The target was the DUF3791 domain-containing protein from Coriobacteriia.

Target sequence: MTERTAREIDFSVFLIHRVAESWRKTPSETFRLLDDANIVSEYIVPFYDVLHTLGEERLVNDITELAKKRGVTL

Starting nanobody, numbered sequentially along the chain: QVQLQESGGGLVQPGGSLRLSCAASGFTFSNHNMYWVRQAPEKGLEWVSTINKGGGRAYYKDSVKGRFTVSRDNAKNTLYLQMNSLKPEDAAQYYCAAFEPEGDFVTLYRGQGTQVTVSS

Predicted starting complex, target first:
């Protein structure tokens, strides 16, 4: 699949769905967990320019570790 | 159905000011963090600002920090962006946005946008 020319905000939605797949949870449940931990508002959206240059697997792992650090039970 | 409608854009000289508004309906506005994003013709979509559900915390892209102020009025279901000291680099279509989880999906909603033009 060629790299998308999609808008950066669409990458945030894509990333949330990939995290949900890794956590074996629904995208809605995953979003609530990430949003309640302020990861969407403070990390994913504001730092999109840097994050989209990284590999998907690394991003999912980094988000997972941040979530655990912020008290999310997986 | 989630609806977002931006307004308040226009033509302004460098150094000028504009105040953008975003009218929200079809969801419980006060339960959502809200975002301002923008798109210039030769650039991708760019994050500008975030405000939390209660309005007590705001975040800004470094290039607009100190010039732009995001605010919200949860009683009126309205999000605002006060833009001061505008530069040609700020010219873009501006959108407000919110994430809405719906069952097995998360959707990002935004309006049609409002155009900000800065001419020297």
């Amino acid at each position: 699949m060629t790299e998308r020319t999609a808008r950066e905000i669409d990458f945030s939605v894509f990333l949330i769905h990939r995290v949900a797949e890794s956590w074996r949870k629904t995208p809605s449940e995953t979003f609530r967990l990430l949003d309640d931990a302020n990861i969407v508002s403070e990390y994913i959206v504001p730092f999109y320019d840097v994050l989209h240059t990284l590999g998907e697997e690394r991003l999912v792992n980094d988000i997972t570790e941040l979530a655990k650090k912020r008290g999310v039970t997986l | 159905q989630v609806q977002l409608q931006e307004s308040g854009g226009g033509l302004v000289q460098p150094g000028g000011s504009l105040r953008l508004s975003c009218a929200a309906s079809g969801f419980t506005f006060s339960n959502h963090n809200m975002y301002w994003v923008r798109q210039a013709p030769e650039k991708g979509l760019e994050w500008v600002s975030t405000i939390n559900k209660g309005g007590g915390r705001a975040y800004y892209k470094d290039s607009v920090k100190g010039r732009f102020t995001v605010s919200r009025d949860n009683a009126k279901n309205t999000l605002y962006l006060q833009m001061n000291s505008l530069k040609p680099e700020d010219a873009a279509q501006y959108y407000c946005a919110a994430f809405e989880p719906e069952g097995d999906f998360v959707t990002l909603y935004r309006g049609q946008g409002t155009q900000v033009t800065v001419s020297s």

All structures and binding effects described here were computed, and none was measured.

## Trial 1: Y35L and D104F

Y35L and D104F on the binder: predicted binding went down relative to the parent sequence. In CDR1, Y35 had rested against target S41 and V45, while D104 in CDR3 had only grazed the target around T26 and P27. The variant could not be placed confidently, and the effects of the two swaps could not be separated.

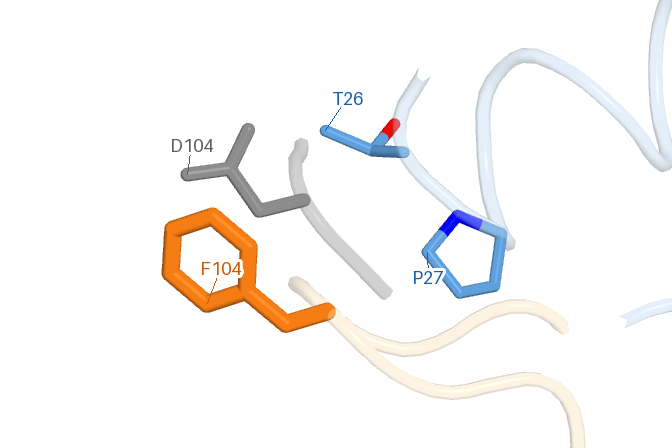
D104F beside target T26 and P27, with the old side chain in gray, the new one in orange and target residues in blue. Throughout, dashed lines are the polar contacts of just the one model drawn; only those that persist from model to model count as bonds in the text.

## Trial 2: Y35E

With Y35E, the binder was predicted to underperform the parent sequence. Again no reliable binding arrangement emerged. Glutamate probably made a poor substitute for the aromatic ring that had covered target S41 and the nonpolar V45.

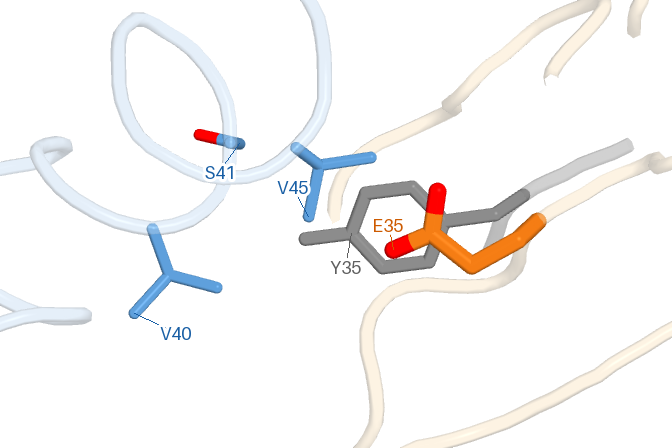
Y35E with target V40, S41 and V45.

## Trial 3: N52R and T107I

Once the binder acquired N52R and T107I, the complex was predicted to be more stable. N52 in CDR2 had made no lasting contact, whereas the longer arginine hydrogen-bonded to target N38 and formed a salt bridge with target E42. Position 107 in CDR3 had no steady partner before or after.

Elsewhere in CDR3, P101 gained contact with target R32 and D104 with target T26 and S28, while F99 lost target I16 and V106 lost target P27. Neither swap was tested alone, and both entered the parent sequence.

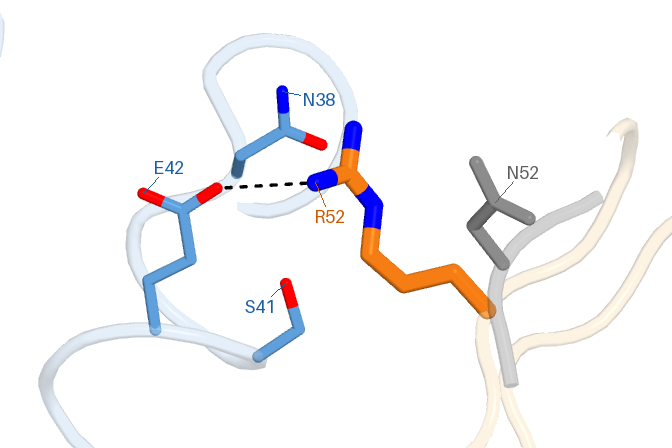
N52R with target N38, S41 and E42.

## Trial 4: I107Y

The I107Y swap boosted predicted affinity for the target. Neither side chain held a steady target contact in this comparison, and binder framework residue L45 lost a backbone hydrogen bond to target Y48. The contacts therefore did not explain the gain. Y107 was carried forward.

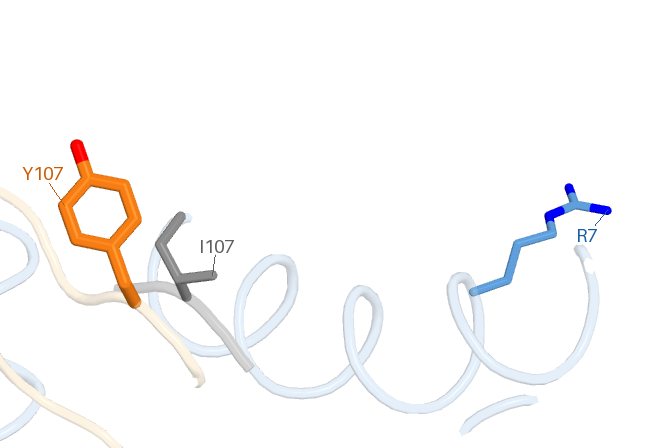
I107Y with target R7.

## Trial 5: D104M

Summary for D104M: a predicted setback. Methionine kept both the packing against target T26 and the backbone-to-backbone hydrogen bond with target S28. The contacts gave no reason for the loss, though aspartate may have better suited the shape or solvent exposure of the CDR3 loop.

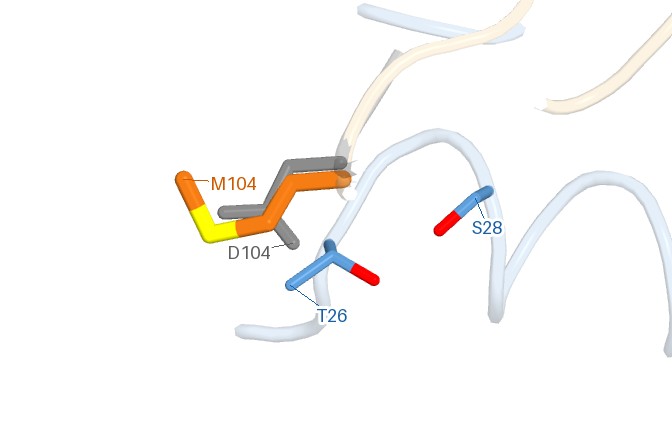
D104M with target T26 and S28.

## Trial 6: N31S and F99I

N31S and F99I on the binder: predicted binding fell far below that of the parent sequence. Position 31 in CDR1 had no steady contact in either form. F99 in CDR3 had covered a largely hydrophobic patch of target S12, V13, F31, V40 and V45, of which isoleucine reached only F31. Binder R52 also traded its salt bridge with target E42 for one with D35. Lost packing seemed the likely cause, although this trial did not separate the swaps.

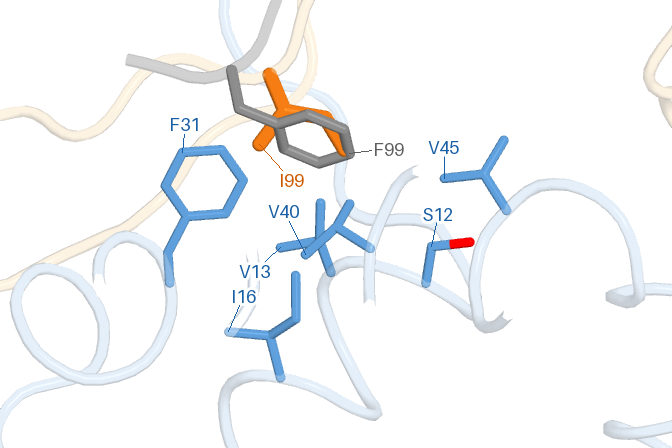
F99I with target S12, V13, I16, F31, V40 and V45.

## Trial 7: R52K and F99Y

Carrying R52K and F99Y, the binder was predicted to underperform the parent sequence. Y99 retained the ring's packing and added a hydrogen bond to target S12. K52 still bonded to target N38 but paired with target D35 in place of E42.

Meanwhile, binder Y35 lost target S41 and binder D104 lost target T26 and S28, although binder V106 gained contacts. Accommodating the added hydroxyl may have disturbed the wider fit, but either swap could have contributed.

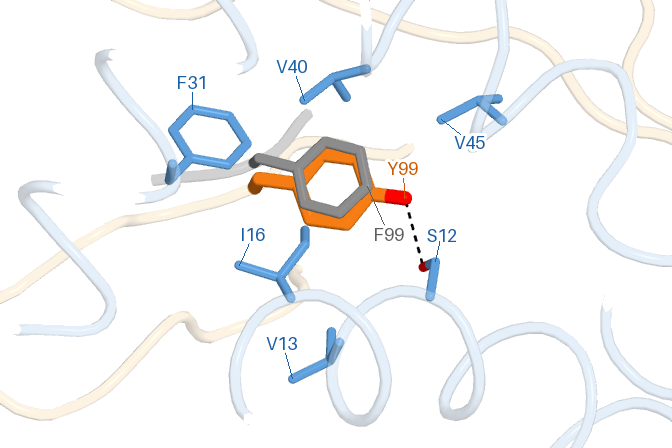
F99Y with target S12, V13, I16, F31, V40 and V45.

## Trial 8: F99I

When the binder acquired F99I alone, the complex was predicted to be far less stable. Isoleucine again touched only target F31, the binder shifted on the target, and binder Y35 came away from target S41. New salt bridges from binder R52 and R57 to target D35 and E42, respectively, did not compensate. This swap was enough for a large loss, probably because a smaller, branched side chain could not span the patch as a flat ring had.

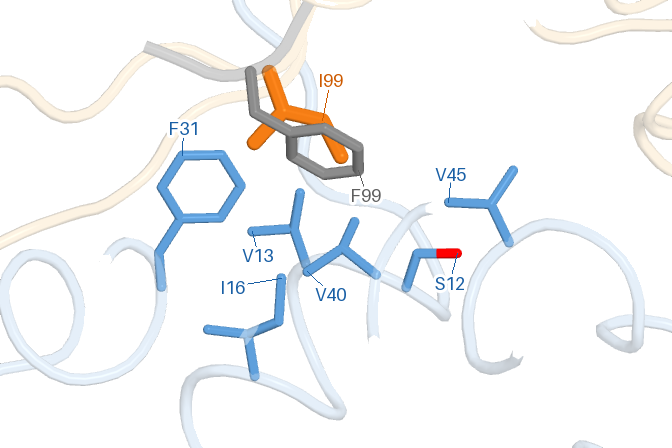
F99I among target S12, V13, I16, F31, V40 and V45.

## Trial 9: P101V and F105Q

The P101V and F105Q swaps in CDR3 left predicted affinity about the same. Valine preserved proline's contacts with target S28 and F31 but gave up R32. Glutamine hydrogen-bonded to target H17, which phenylalanine had only brushed. The swaps may have been individually neutral or may have offset each other, and neither was kept.

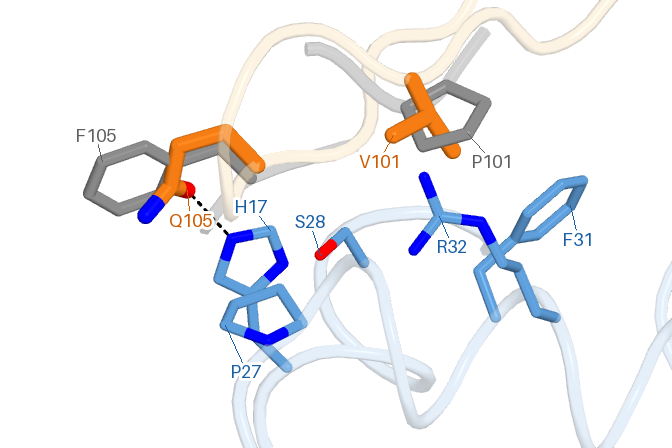
P101V and F105Q with target H17, P27, S28, F31 and R32.

## Trial 10: H32N

Summary for H32N: a setback in predicted binding. This CDR1 position made no lasting target contact with either side chain, so the contacts left the result unexplained. Histidine may have helped support the binder's own loops.

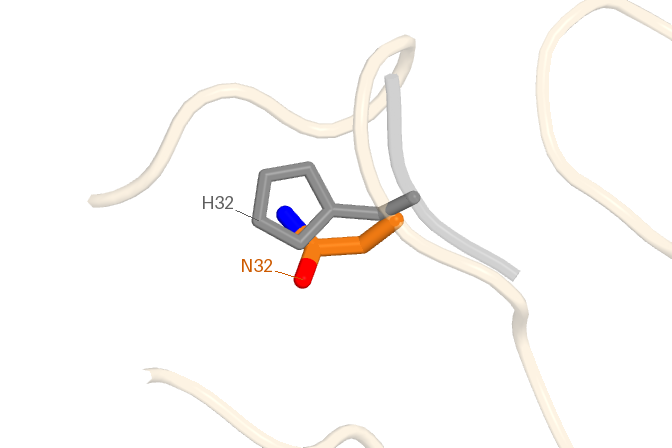
H32N, with no target residue near enough to be drawn.

## Trial 11: F105D

F105D on the binder: predicted binding rose above that of the parent sequence. Phenylalanine had only skimmed target H17, P27 and S28, whereas aspartate hydrogen-bonded to H17, and neighbouring binder V106 settled against target P27. The glutamine variant in trial 9 had made the same contacts without a net gain, so aspartate's charge or shorter reach may have mattered, though P101V clouded that comparison. D105 joined the parent sequence.

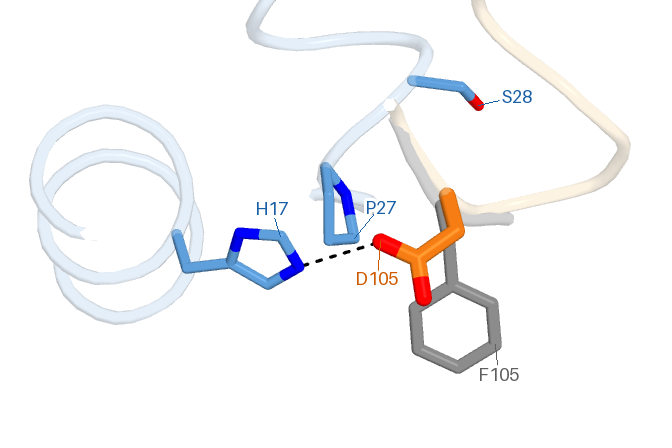
F105D with target H17, P27 and S28.

## Trial 12: E102D and L108D

With E102D and L108D in CDR3, the binder was predicted to fare worse than the parent sequence. Shortening E102 removed its salt bridge with target R4. L108 had made only glancing contacts, and its replacement lay against target V13, close to the acidic target residues E8 and D10. Both the lost ion pair and the new repulsion were plausible causes.

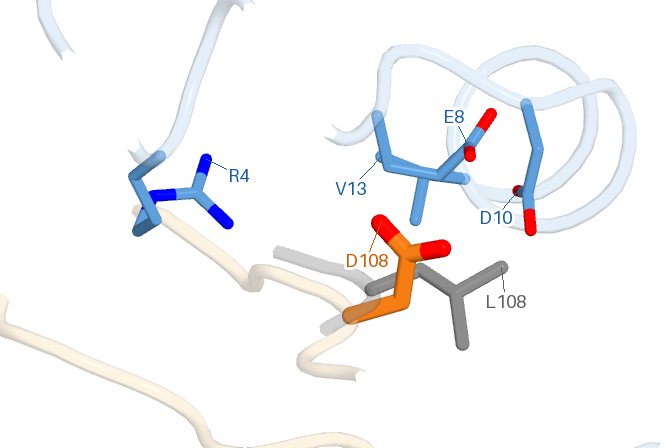
L108D with target R4, E8, D10 and V13.

## Trial 13: V106K

Once the binder acquired V106K, the complex was predicted to be much less stable. This CDR3 valine had nestled against target P27 and F31, and the lysine variant had no dependable placement. A long, charged side chain was probably hard to accommodate on that nonpolar surface.

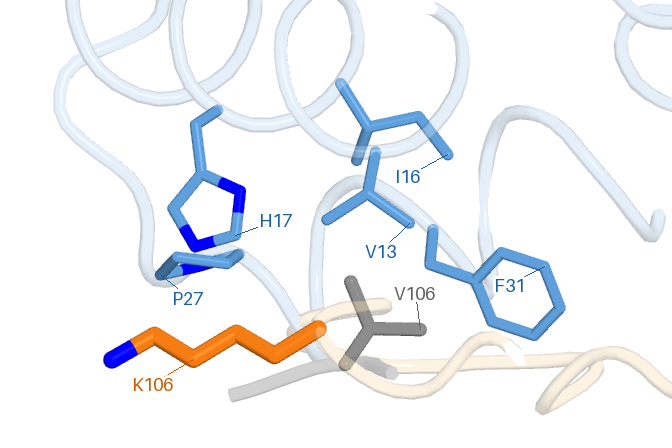
V106K laid onto the parent's pose, with target V13, I16, H17, P27 and F31.

## Trial 14: N33S

The N33S swap spared predicted affinity for the target. N33 in CDR1 had hydrogen-bonded to target D35, which the shorter serine scarcely reached. Binder K53 gained salt bridges with target D35 and D36, perhaps making up the difference. The parent sequence retained N33.

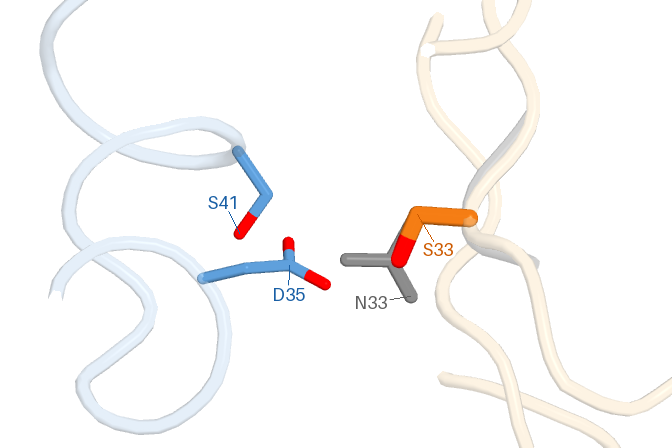
N33S with target D35 and S41.

## Trial 15: P101G and D104G

Summary for P101G and D104G: a large predicted setback. Position 101 lost its packing against target S28, F31 and R32. Position 104 kept its backbone bond with target S28 but lost T26, and binder G103 lost its own backbone bond to S28. Together, the glycines removed contact surface and probably made CDR3 more flexible.

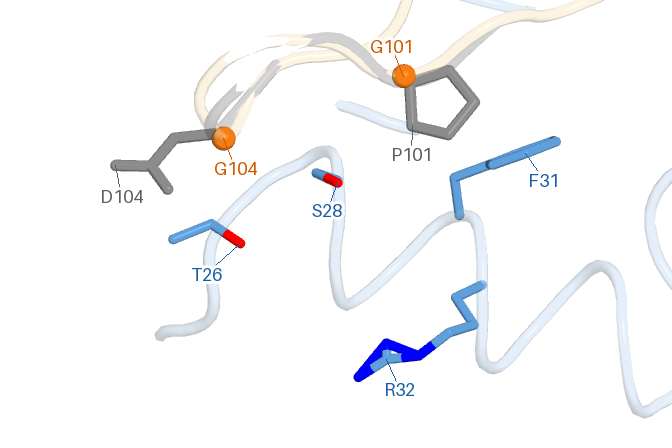
P101G and D104G with target T26, S28, F31 and R32.

## Trial 16: R52K and Y107P

R52K and Y107P on the binder: predicted binding dropped sharply from that of the parent sequence. Lysine exchanged the salt bridge with target E42 for hydrogen bonds to target N38 and S41. Y107 by now lay against target R4, a contact proline did not make. Binder F99 and P101 also lost target S12 and R32, respectively, suggesting that proline's restricted backbone may have distorted CDR3.

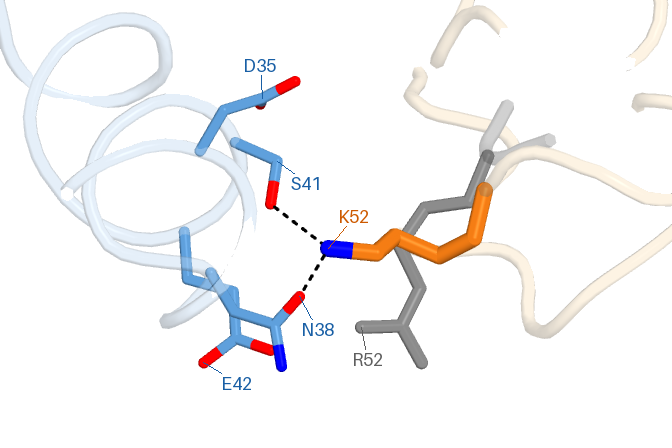
R52K with target D35, N38, S41 and E42.

## Trial 17: D104Y and Y109R

With D104Y and Y109R, the binder was predicted to underperform the parent sequence. Y104 kept the contacts with target T26 and S28, while R109 in CDR3 lost tyrosine's hydrogen bond to target R4. That loss may have mattered, but trial 5 had shown that replacing D104 could be costly even with its contacts intact.

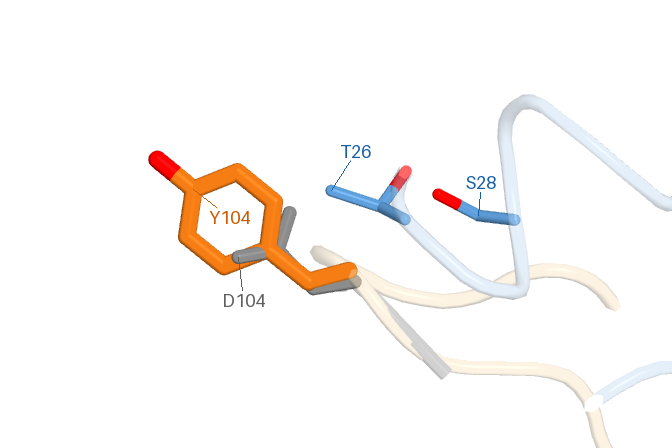
D104Y with target T26 and S28.

## Trial 18: N33H

When the binder acquired N33H, the complex was predicted to be less stable. Histidine leaned against target S41 and gave up the hydrogen bond to target D35. Binder E46 also came near the like-charged target D49, although binder K61 formed a salt bridge there. Since serine had lost the D35 bond without penalty, histidine's bulk was the likelier problem.

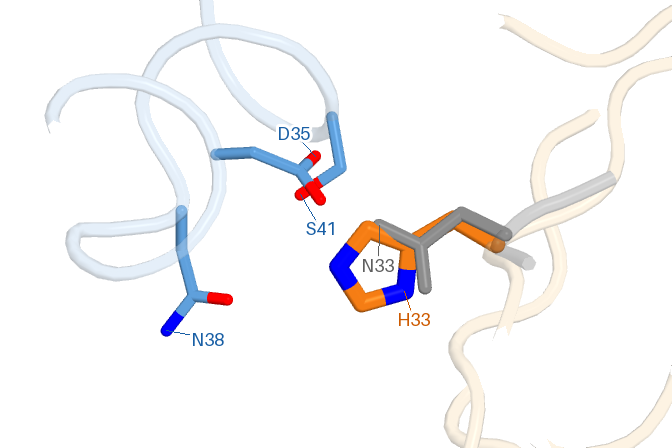
N33H with target D35, N38 and S41.

## Trial 19: R52K

The R52K swap alone left predicted affinity essentially unchanged. Hydrogen bonds to target N38 and S41 replaced the salt bridge with target E42, which thus appeared dispensable. This pointed to Y107P as the source of the loss in trial 16 and, less firmly because the parent differed, to F99Y in trial 7. R52 stayed in the parent sequence.

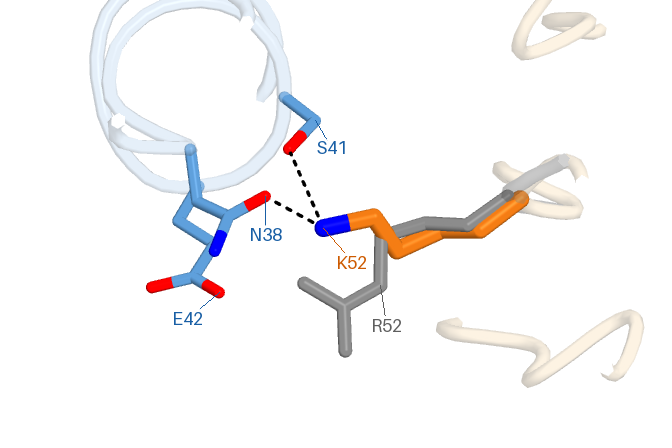
R52K with target N38, S41 and E42.

## The final design and what the predictions favored

The best design carried N52R, F105D and T107Y, and was predicted to bind far better than the starting nanobody, with a confidently modelled interface.

Final sequence: QVQLQESGGGLVQPGGSLRLSCAASGFTFSNHNMYWVRQAPEKGLEWVSTIRKGGGRAYYKDSVKGRFTVSRDNAKNTLYLQMNSLKPEDAAQYYCAAFEPEGDDVYLYRGQGTQVTVSS

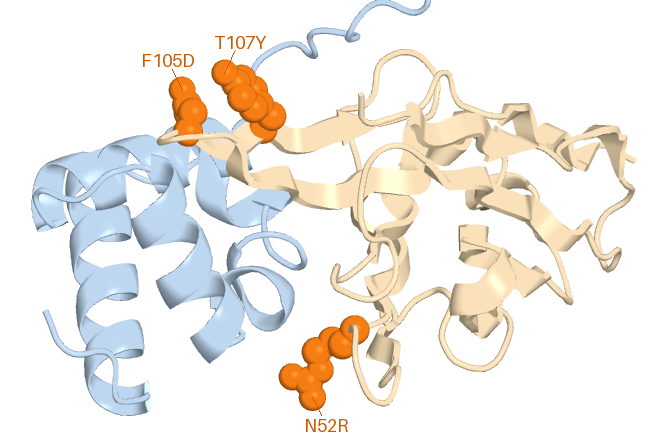
The final complex, with the target in pale blue, the binder in pale orange and the side chains changed by N52R, F105D and T107Y as orange spheres.

The predictions favored a nonpolar core on the binder: phenylalanine at 99 across the target patch around V13, F31, V40 and V45, valine at 106 against target P27 and F31, and tyrosine at 35 against target S41 and V45. Proline at 101 added packing that valine largely reproduced.

Around that core, they favored arginine or lysine at 52 near target N38 and E42, aspartate at 104 beside target T26 and S28, aspartate at 105 facing target H17, and a small polar residue at 33. Binder E102, Y107 and Y109 engaged target R4, and binder H32 was worth keeping despite having no steady contact.

They disfavored isoleucine at 99, lysine at 106, glutamate at 35 and histidine at 33. Paired swaps also argued, less directly, against tyrosine at 99, glycines at 101 and 104, proline at 107, and a negative charge at 108 near target E8 and D10.